The target is a DUF1330 domain-containing protein from Alphaproteobacteria.

Target sequence: MAAYLVATVTITDPAPFAEYARGIAGLAERFGGEAVVKGIVTDFVEGSGDPQERVVVTRFPDMASARGYLDSPEYGAAKAHREGAATATIRLIDAPA

Starting sequence of the 90-residue minibinder: SKQEEKDQKTVDTLSELADEDAEEMGVVVEDMIRLRSASDRMFALLYKRLLKKLKENAKDPKRFSIFASALKSIKENSPKGYELYLKNFQ

Backbone model:
Amino acid sequence: MAAYLVATVTITDPAPFAEYARGIAGLAERFGGEAVVKGIVTDFVEGSGDPQERVVVTRFPDMASARGYLDSPEYGAAKAHREGAATATIRLIDAPA
Amino acid sequence: SKQEEKDQKTVDTLSELADEDAEEMGVVVEDMIRLRSASDRMFALLYKRLLKKLKENAKDPKRFSIFASALKSIKENSPKGYELYLKNFQ
């Protein structure tokens, strides 16, 4: 079983968001994470959402690794920059690798 | 000035991001363009910085392409920023 971190993000202030992005660059990899999807939503086939919405899916070896990343001091420091700069919904999924 | 310091800090942050995650730097630059959230002066400073990175990465096709695309986007979408670059930072 692997852990999938699924983030949907809309950026509202790119400069502080860049601080967040810099703070987490390479961080997930230190916990065994690998980005498997990263992109802006091309089309809402059914339903609706923010047309500039981004989706990031990161696979971790296990849930403990994913939670270690999210609980890390480096993630917490970077996340502070995201406050007010983006809206985000972040989910963890336990699923086959 | 405070704005000049803010612009420089933003460029420094993007430069550091480019070193660690060039693809994400490119995404953020496109968002700044789309949201009109950065000054022409900020884009002029960034253009200078990214041109230096483009040259430094001439032998890395993936990174070179990312920096070239960002430079093209700035020139196309901040023509005043590009003109400021030519006048002051070239």

The site centers on a target helix with a nonpolar face (P14, A15, F17, A18, A21), flanked by charged E19 and R22 and, on nearby strands, K38 and R54. The binder's first two helices lie against it. All structures and outcomes here are predictions from modeled interfaces, not measurements.

Each candidate makes substitutions in the parent, the best binder so far.

## Candidate 1

Q: In helix 1, K9 grazes target E19; in helix 2, V28 rests on target P14. What does K9R/V28I do?

A: It outperforms the start in silico and becomes the parent. I28 reaches target P14, F17 and A18, while R9 makes no lasting contact. Broader nonpolar coverage is the likely gain.

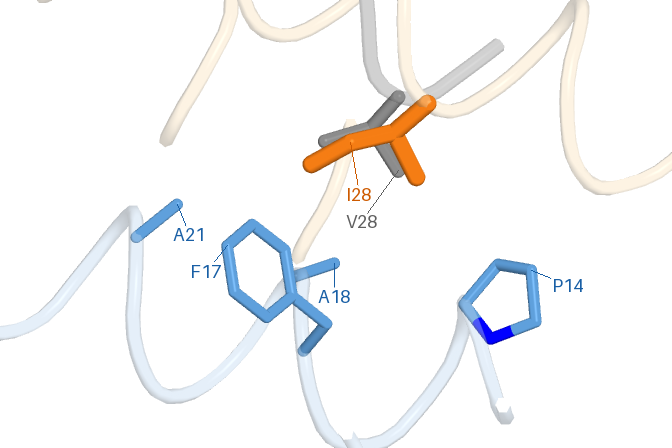
V28I beside target P14, F17 and A18, with the old side chain gray, the new orange and target residues blue. Dashes in these pictures mark polar contacts in a single prediction; the text follows the consensus of the predictions, so the two can differ.

## Candidate 2

Q: In helix 2, E24 forms salt bridges with target K38 and R54, I28 covers the nonpolar face, and R34 touches target Q52. How does E24I/I28Q/R34V fare?

A: It ranks far lower, and no reliable pose emerges. Putting polar glutamine on a nonpolar patch may contribute.

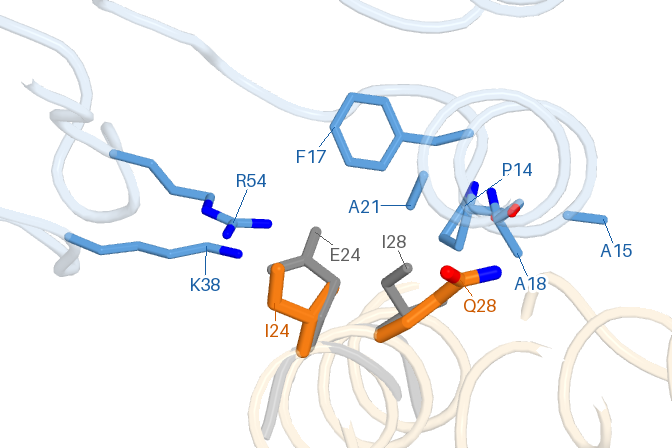
I28Q and E24I overlaid on the parent's pose, near target P14, F17, K38 and R54.

## Candidate 3

Q: In helix 1, T13 hydrogen-bonds to target E19 and E16 pairs with target R22. What follows from T13Y/E16Q/E24Y, which also replaces salt-bridging E24?

A: The candidate underperforms heavily in silico. Its placement is uncertain, but two bulky rings and two lost charges plausibly disturb the fit.

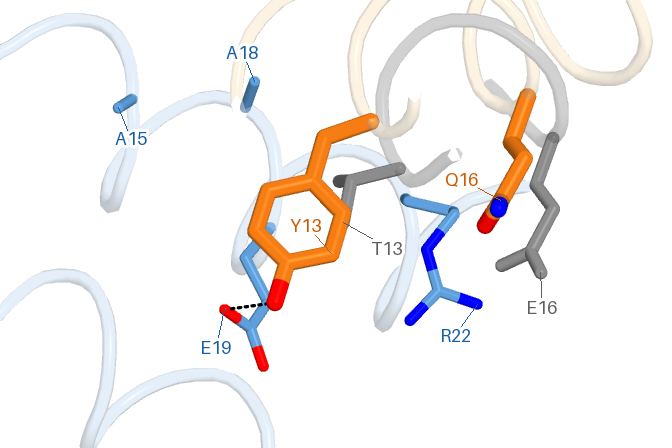
T13Y and E16Q with target A18, E19 and R22.

## Candidate 4

Q: D31 in helix 2 touches target P14, while loop residue S78 has no steady partner. What about D31E/S78V?

A: This pair ranks higher and is carried forward. E31 meets target I11 and Q52, and binder V27 regains target R54. V78 stays unengaged, so glutamate's extra reach is the likelier cause.

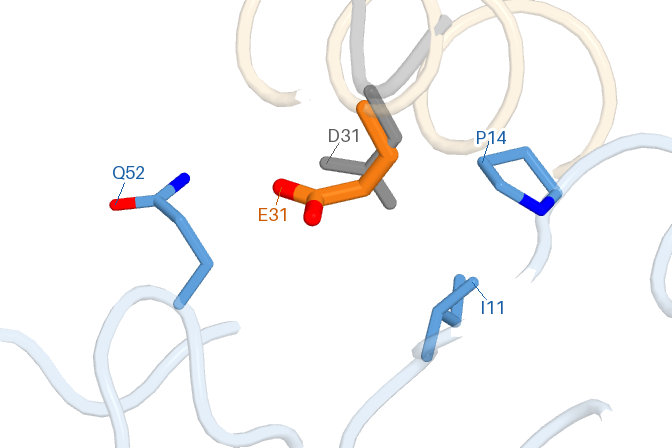
D31E among target I11, P14 and Q52.

## Candidate 5

Q: T13 lies against target A18, E19 and R22, and E24 against target A21, K38 and R54. Where does T13K/E24Y rank?

A: Far lower than the parent. K13 loses target A18, and Y24 trades the salt bridges for packing on target F17, A21 and R54. Either larger side chain may fit poorly.

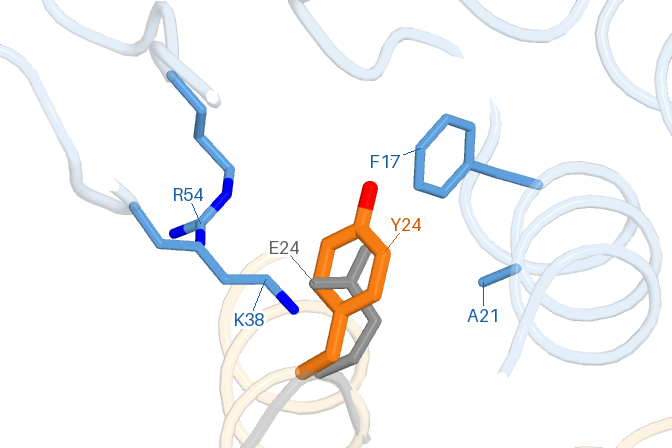
E24Y with target F17, A21, K38 and R54.

## Candidate 6

Q: L14 in helix 1 brushes target A18, and loop residue D21 pairs with target K38. What happens with L14F/D21R?

A: It underperforms badly in silico. F14 leans on target A18 and R21 pairs with target E29, but the arginine also sits near target K38, suggesting repulsion where there was attraction.

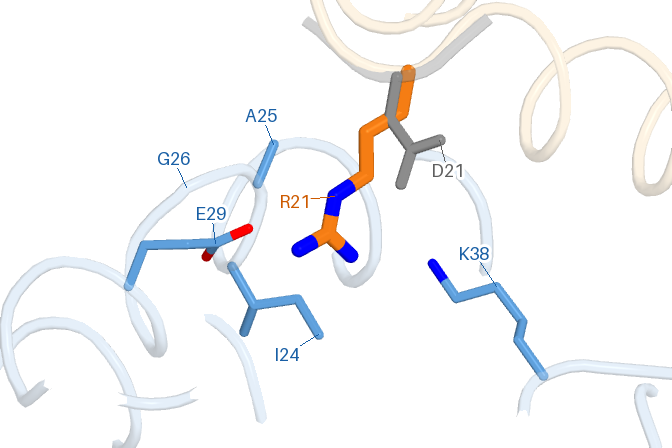
D21R near target A25, E29 and K38.

## Candidate 7

Q: E16 pairs with target R22, E20 in helix 1 touches target A25, and loop residue S37 meets target P14. How does E16D/E20L/S37L compare?

A: It ranks much lower. L20 keeps its contact and L37 adds target I11 and T12, but the shorter D16 scarcely reaches target R22. Binder D21 also loses its salt bridge; these losses may outweigh the added packing.

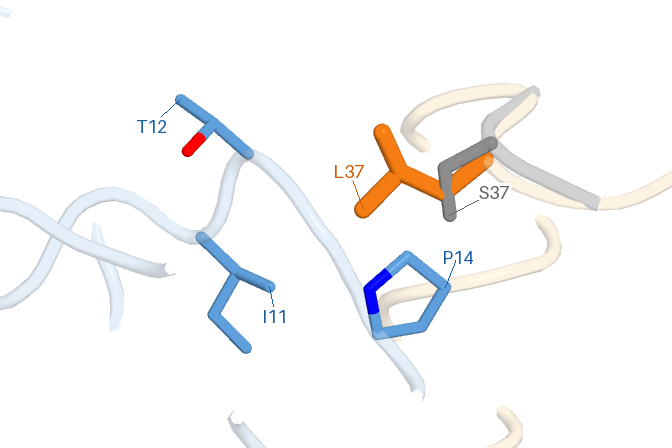
S37L by target I11, T12 and P14, with the parent overlaid on the new pose.

## Candidate 8

Q: E24 bridges target K38 and R54, while M32 in helix 2 covers target P14 and A15. What does E24Q/M32V bring?

A: A much lower rank. Q24 only skims target F17 and A21, and V32 retains just target P14. Thinner contact at both positions probably matters.

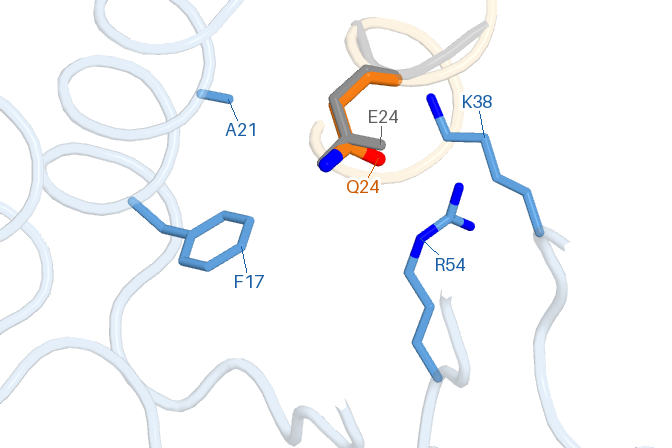
E24Q beside target F17, A21, K38 and R54.

## Candidate 9

Q: D21 pairs with target K38, and E31 touches target I11 and Q52. What comes of D21Y/E31H?

A: In silico, it underperforms by a wide margin. Y21 rests on target A25, and H31 on target I11, P14 and I40. The missing D21 salt bridge is again a suspect.

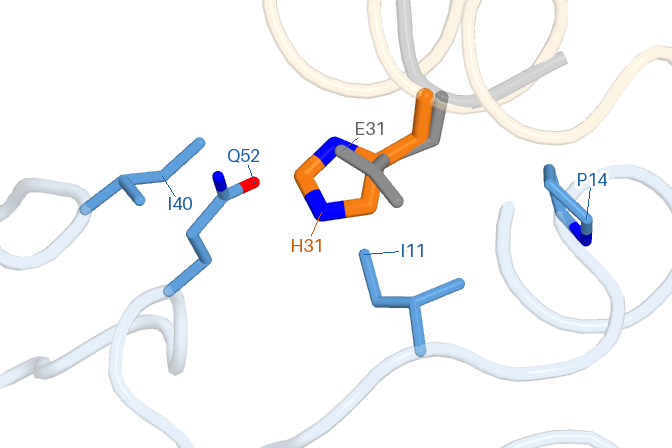
E31H among target I11, P14, I40 and Q52.

## Candidate 10

Q: E24 holds two salt bridges, and I28 covers target P14, F17 and A18. How does E24I/I28F do?

A: It ranks far lower. I24 hardly meets target K38, F28 exchanges target P14 for A21, and binder V27 and E31 lose packing, though E31 pairs with target R54. The ring may unsettle helix 2.

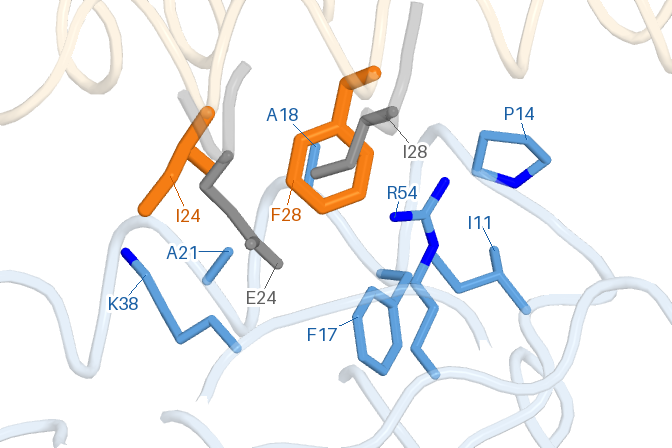
I28F and E24I with target P14, F17, A21 and K38.

## Candidate 11

Q: L17 in helix 1 touches target A21 and R22, while E24 and V27 both meet target R54. What is the effect of L17T/E24W/V27S?

A: The design underperforms sharply in silico. Yet T17 hydrogen-bonds to target A18's backbone, S27 does so to target R54, and W24 packs broadly. Perhaps these cannot replace the lost salt bridges and leucine packing.

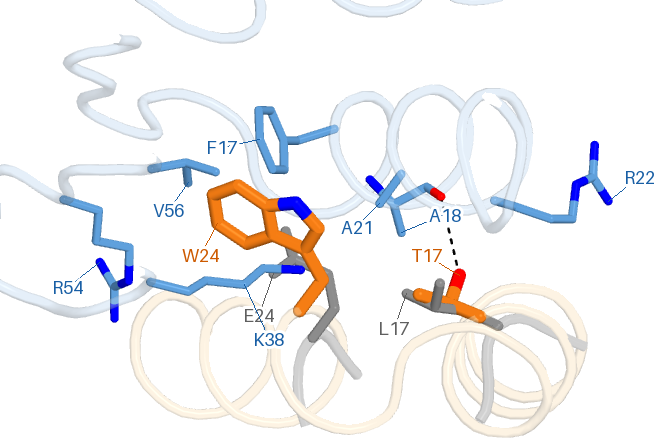
E24W and L17T near target A18, A21, K38 and R54.

## Candidate 12

Q: E20 touches target A25, and I28 sits on the nonpolar face. Where does E20K/I28V land?

A: About level with the parent, which stays. K20 still touches target A25, and V28 keeps target P14 and F17. Position 20 seems indifferent to the sign of its charge, and valine appears workable at 28.

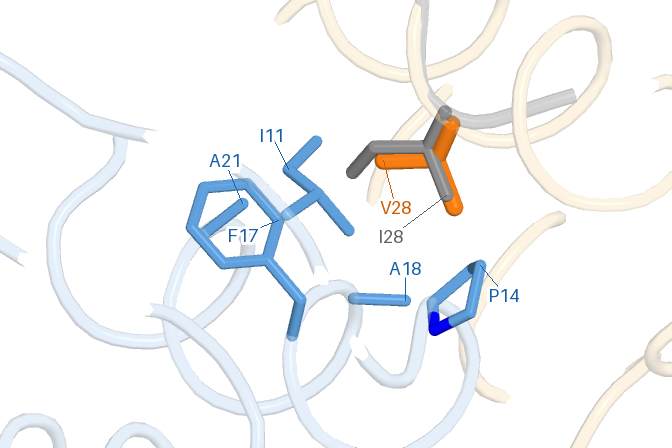
I28V beside target P14, F17 and A18.

## Candidate 13

Q: E24 contacts target A21, K38 and R54; L71 in helix 4 has no steady partner. What does E24L/L71I do?

A: The ranking hardly moves, and the parent is retained. L24 packs against target A21 and R54, and I71 remains unengaged. The salt bridges here thus seem dispensable if a suitably shaped side chain compensates.

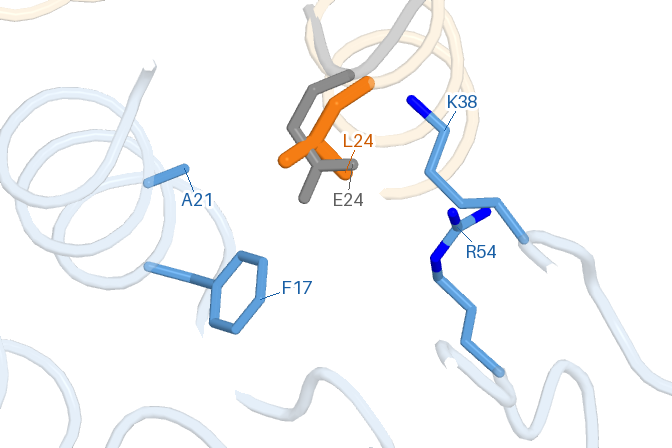
E24L with target A21, K38 and R54.

## Candidate 14

Q: T13 meets target A18, E19 and R22, and I28 meets target P14, F17 and A18. How does T13F/I28W fare?

A: It ranks far lower, without a dependable pose. Large rings may not fit this close to the target helix.

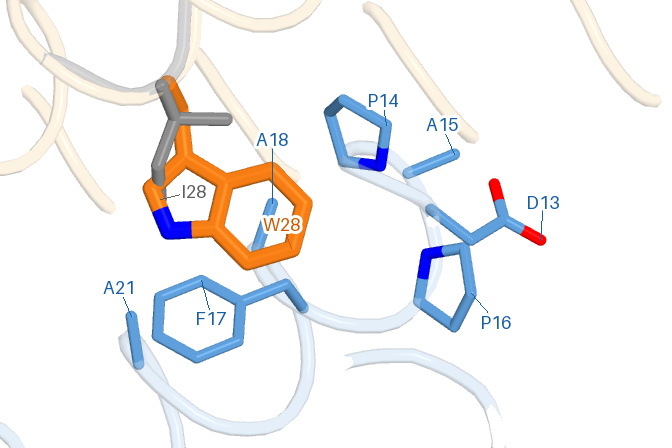
I28W overlaid on the parent's pose, near target P14, F17 and A18.

## Candidate 15

Q: E20 touches target A25, while G26 in helix 2 and M42 in helix 3 lack steady target contacts. What about E20F/G26A/M42F?

A: It outperforms the parent in silico and replaces it. F20 lies on target R22 and A25, and binder T10 and L14 now pack on target A15 and A18, although some other packing is lost. The ring may help, but A26 and F42, still off the interface, could also stabilize the fold.

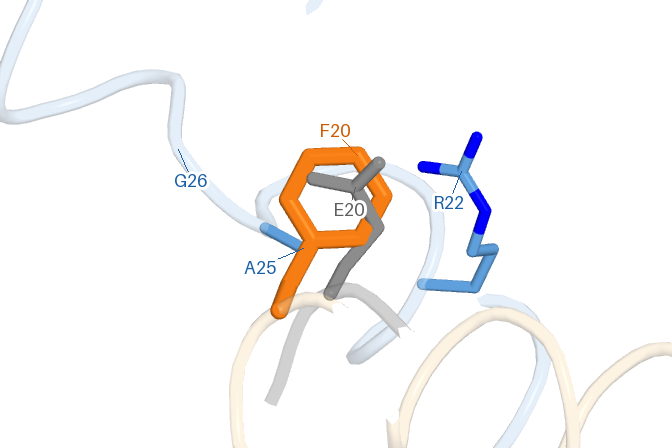
E20F by target R22, A25 and G26.

## Candidate 16

Q: F20 covers target R22 and A25, and E24 now pairs only with target R54. What follows from F20E/E24A?

A: This candidate ranks lower. E20 keeps only target A25, and A24 has no lasting partner. Either loss could explain the decline.

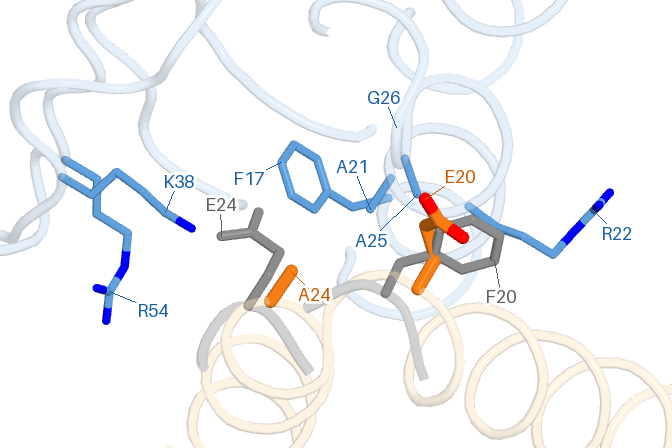
F20E and E24A with target R22, A25 and R54.

## Candidate 17

Q: F20 rests on target R22 and A25, and V27 on target R54. How does F20W/V27Y compare?

A: It roughly ties, so the parent stands. W20 touches target A25 and G26, and Y27 adds target I11 and I40, while binder E31 loses target Q52. Both positions appear to have room for bulk.

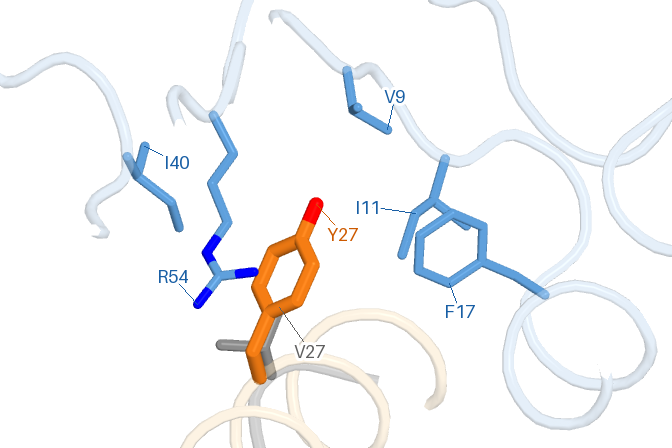
V27Y among target I11, I40 and R54.

## Candidate 18

Q: Neither V11 in helix 1 nor K62 in helix 4 steadily touches the target. What does V11I/K62I do?

A: The rank is essentially unchanged, and the parent stays. Neither isoleucine engages the target, which probably explains why.

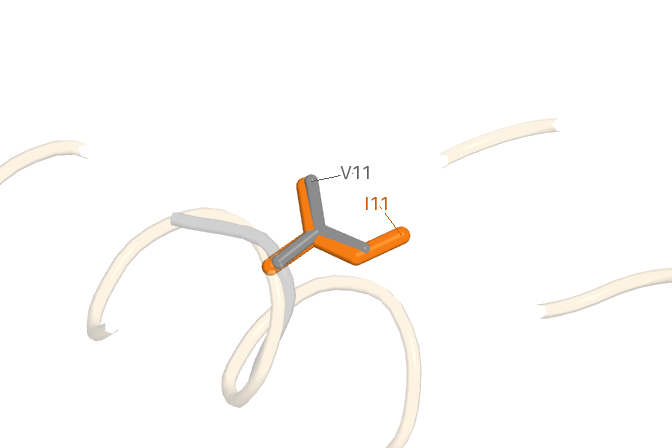
V11I, with no target residue close enough to draw.

## What the target wants

The best design is candidate 15, carrying K9R/E20F/G26A/V28I/D31E/M42F/S78V. It ranks far higher than the start, with a confidently predicted interface.

Final sequence: SKQEEKDQRTVDTLSELADFDAEEMAVIVEEMIRLRSASDRFFALLYKRLLKKLKENAKDPKRFSIFASALKSIKENVPKGYELYLKNFQ

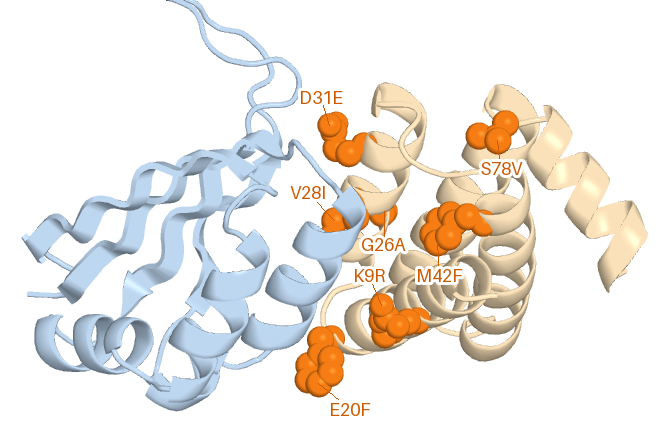
The final complex, with the target pale blue, the binder pale orange and side chains that differ from the start as orange spheres.

The predictions favor moderately sized nonpolar side chains against the target helix: isoleucine or valine at binder position 28, supported by L17, M32 and L35. They also favor small T13, an aromatic ring at 20 and glutamate at 31, with acidic E16 and D21 facing target R22 and K38. Position 24 appears to accept glutamate or leucine against target R54; every other replacement tried there belongs to a lower-ranked candidate.

They argue against bulky residues at 13, rings or glutamine at 28, shortening or neutralizing E16, and removing the acid at 21. Because substitutions always come in groups here, each preference is an inference, and extra contacts alone do not ensure stronger predicted binding.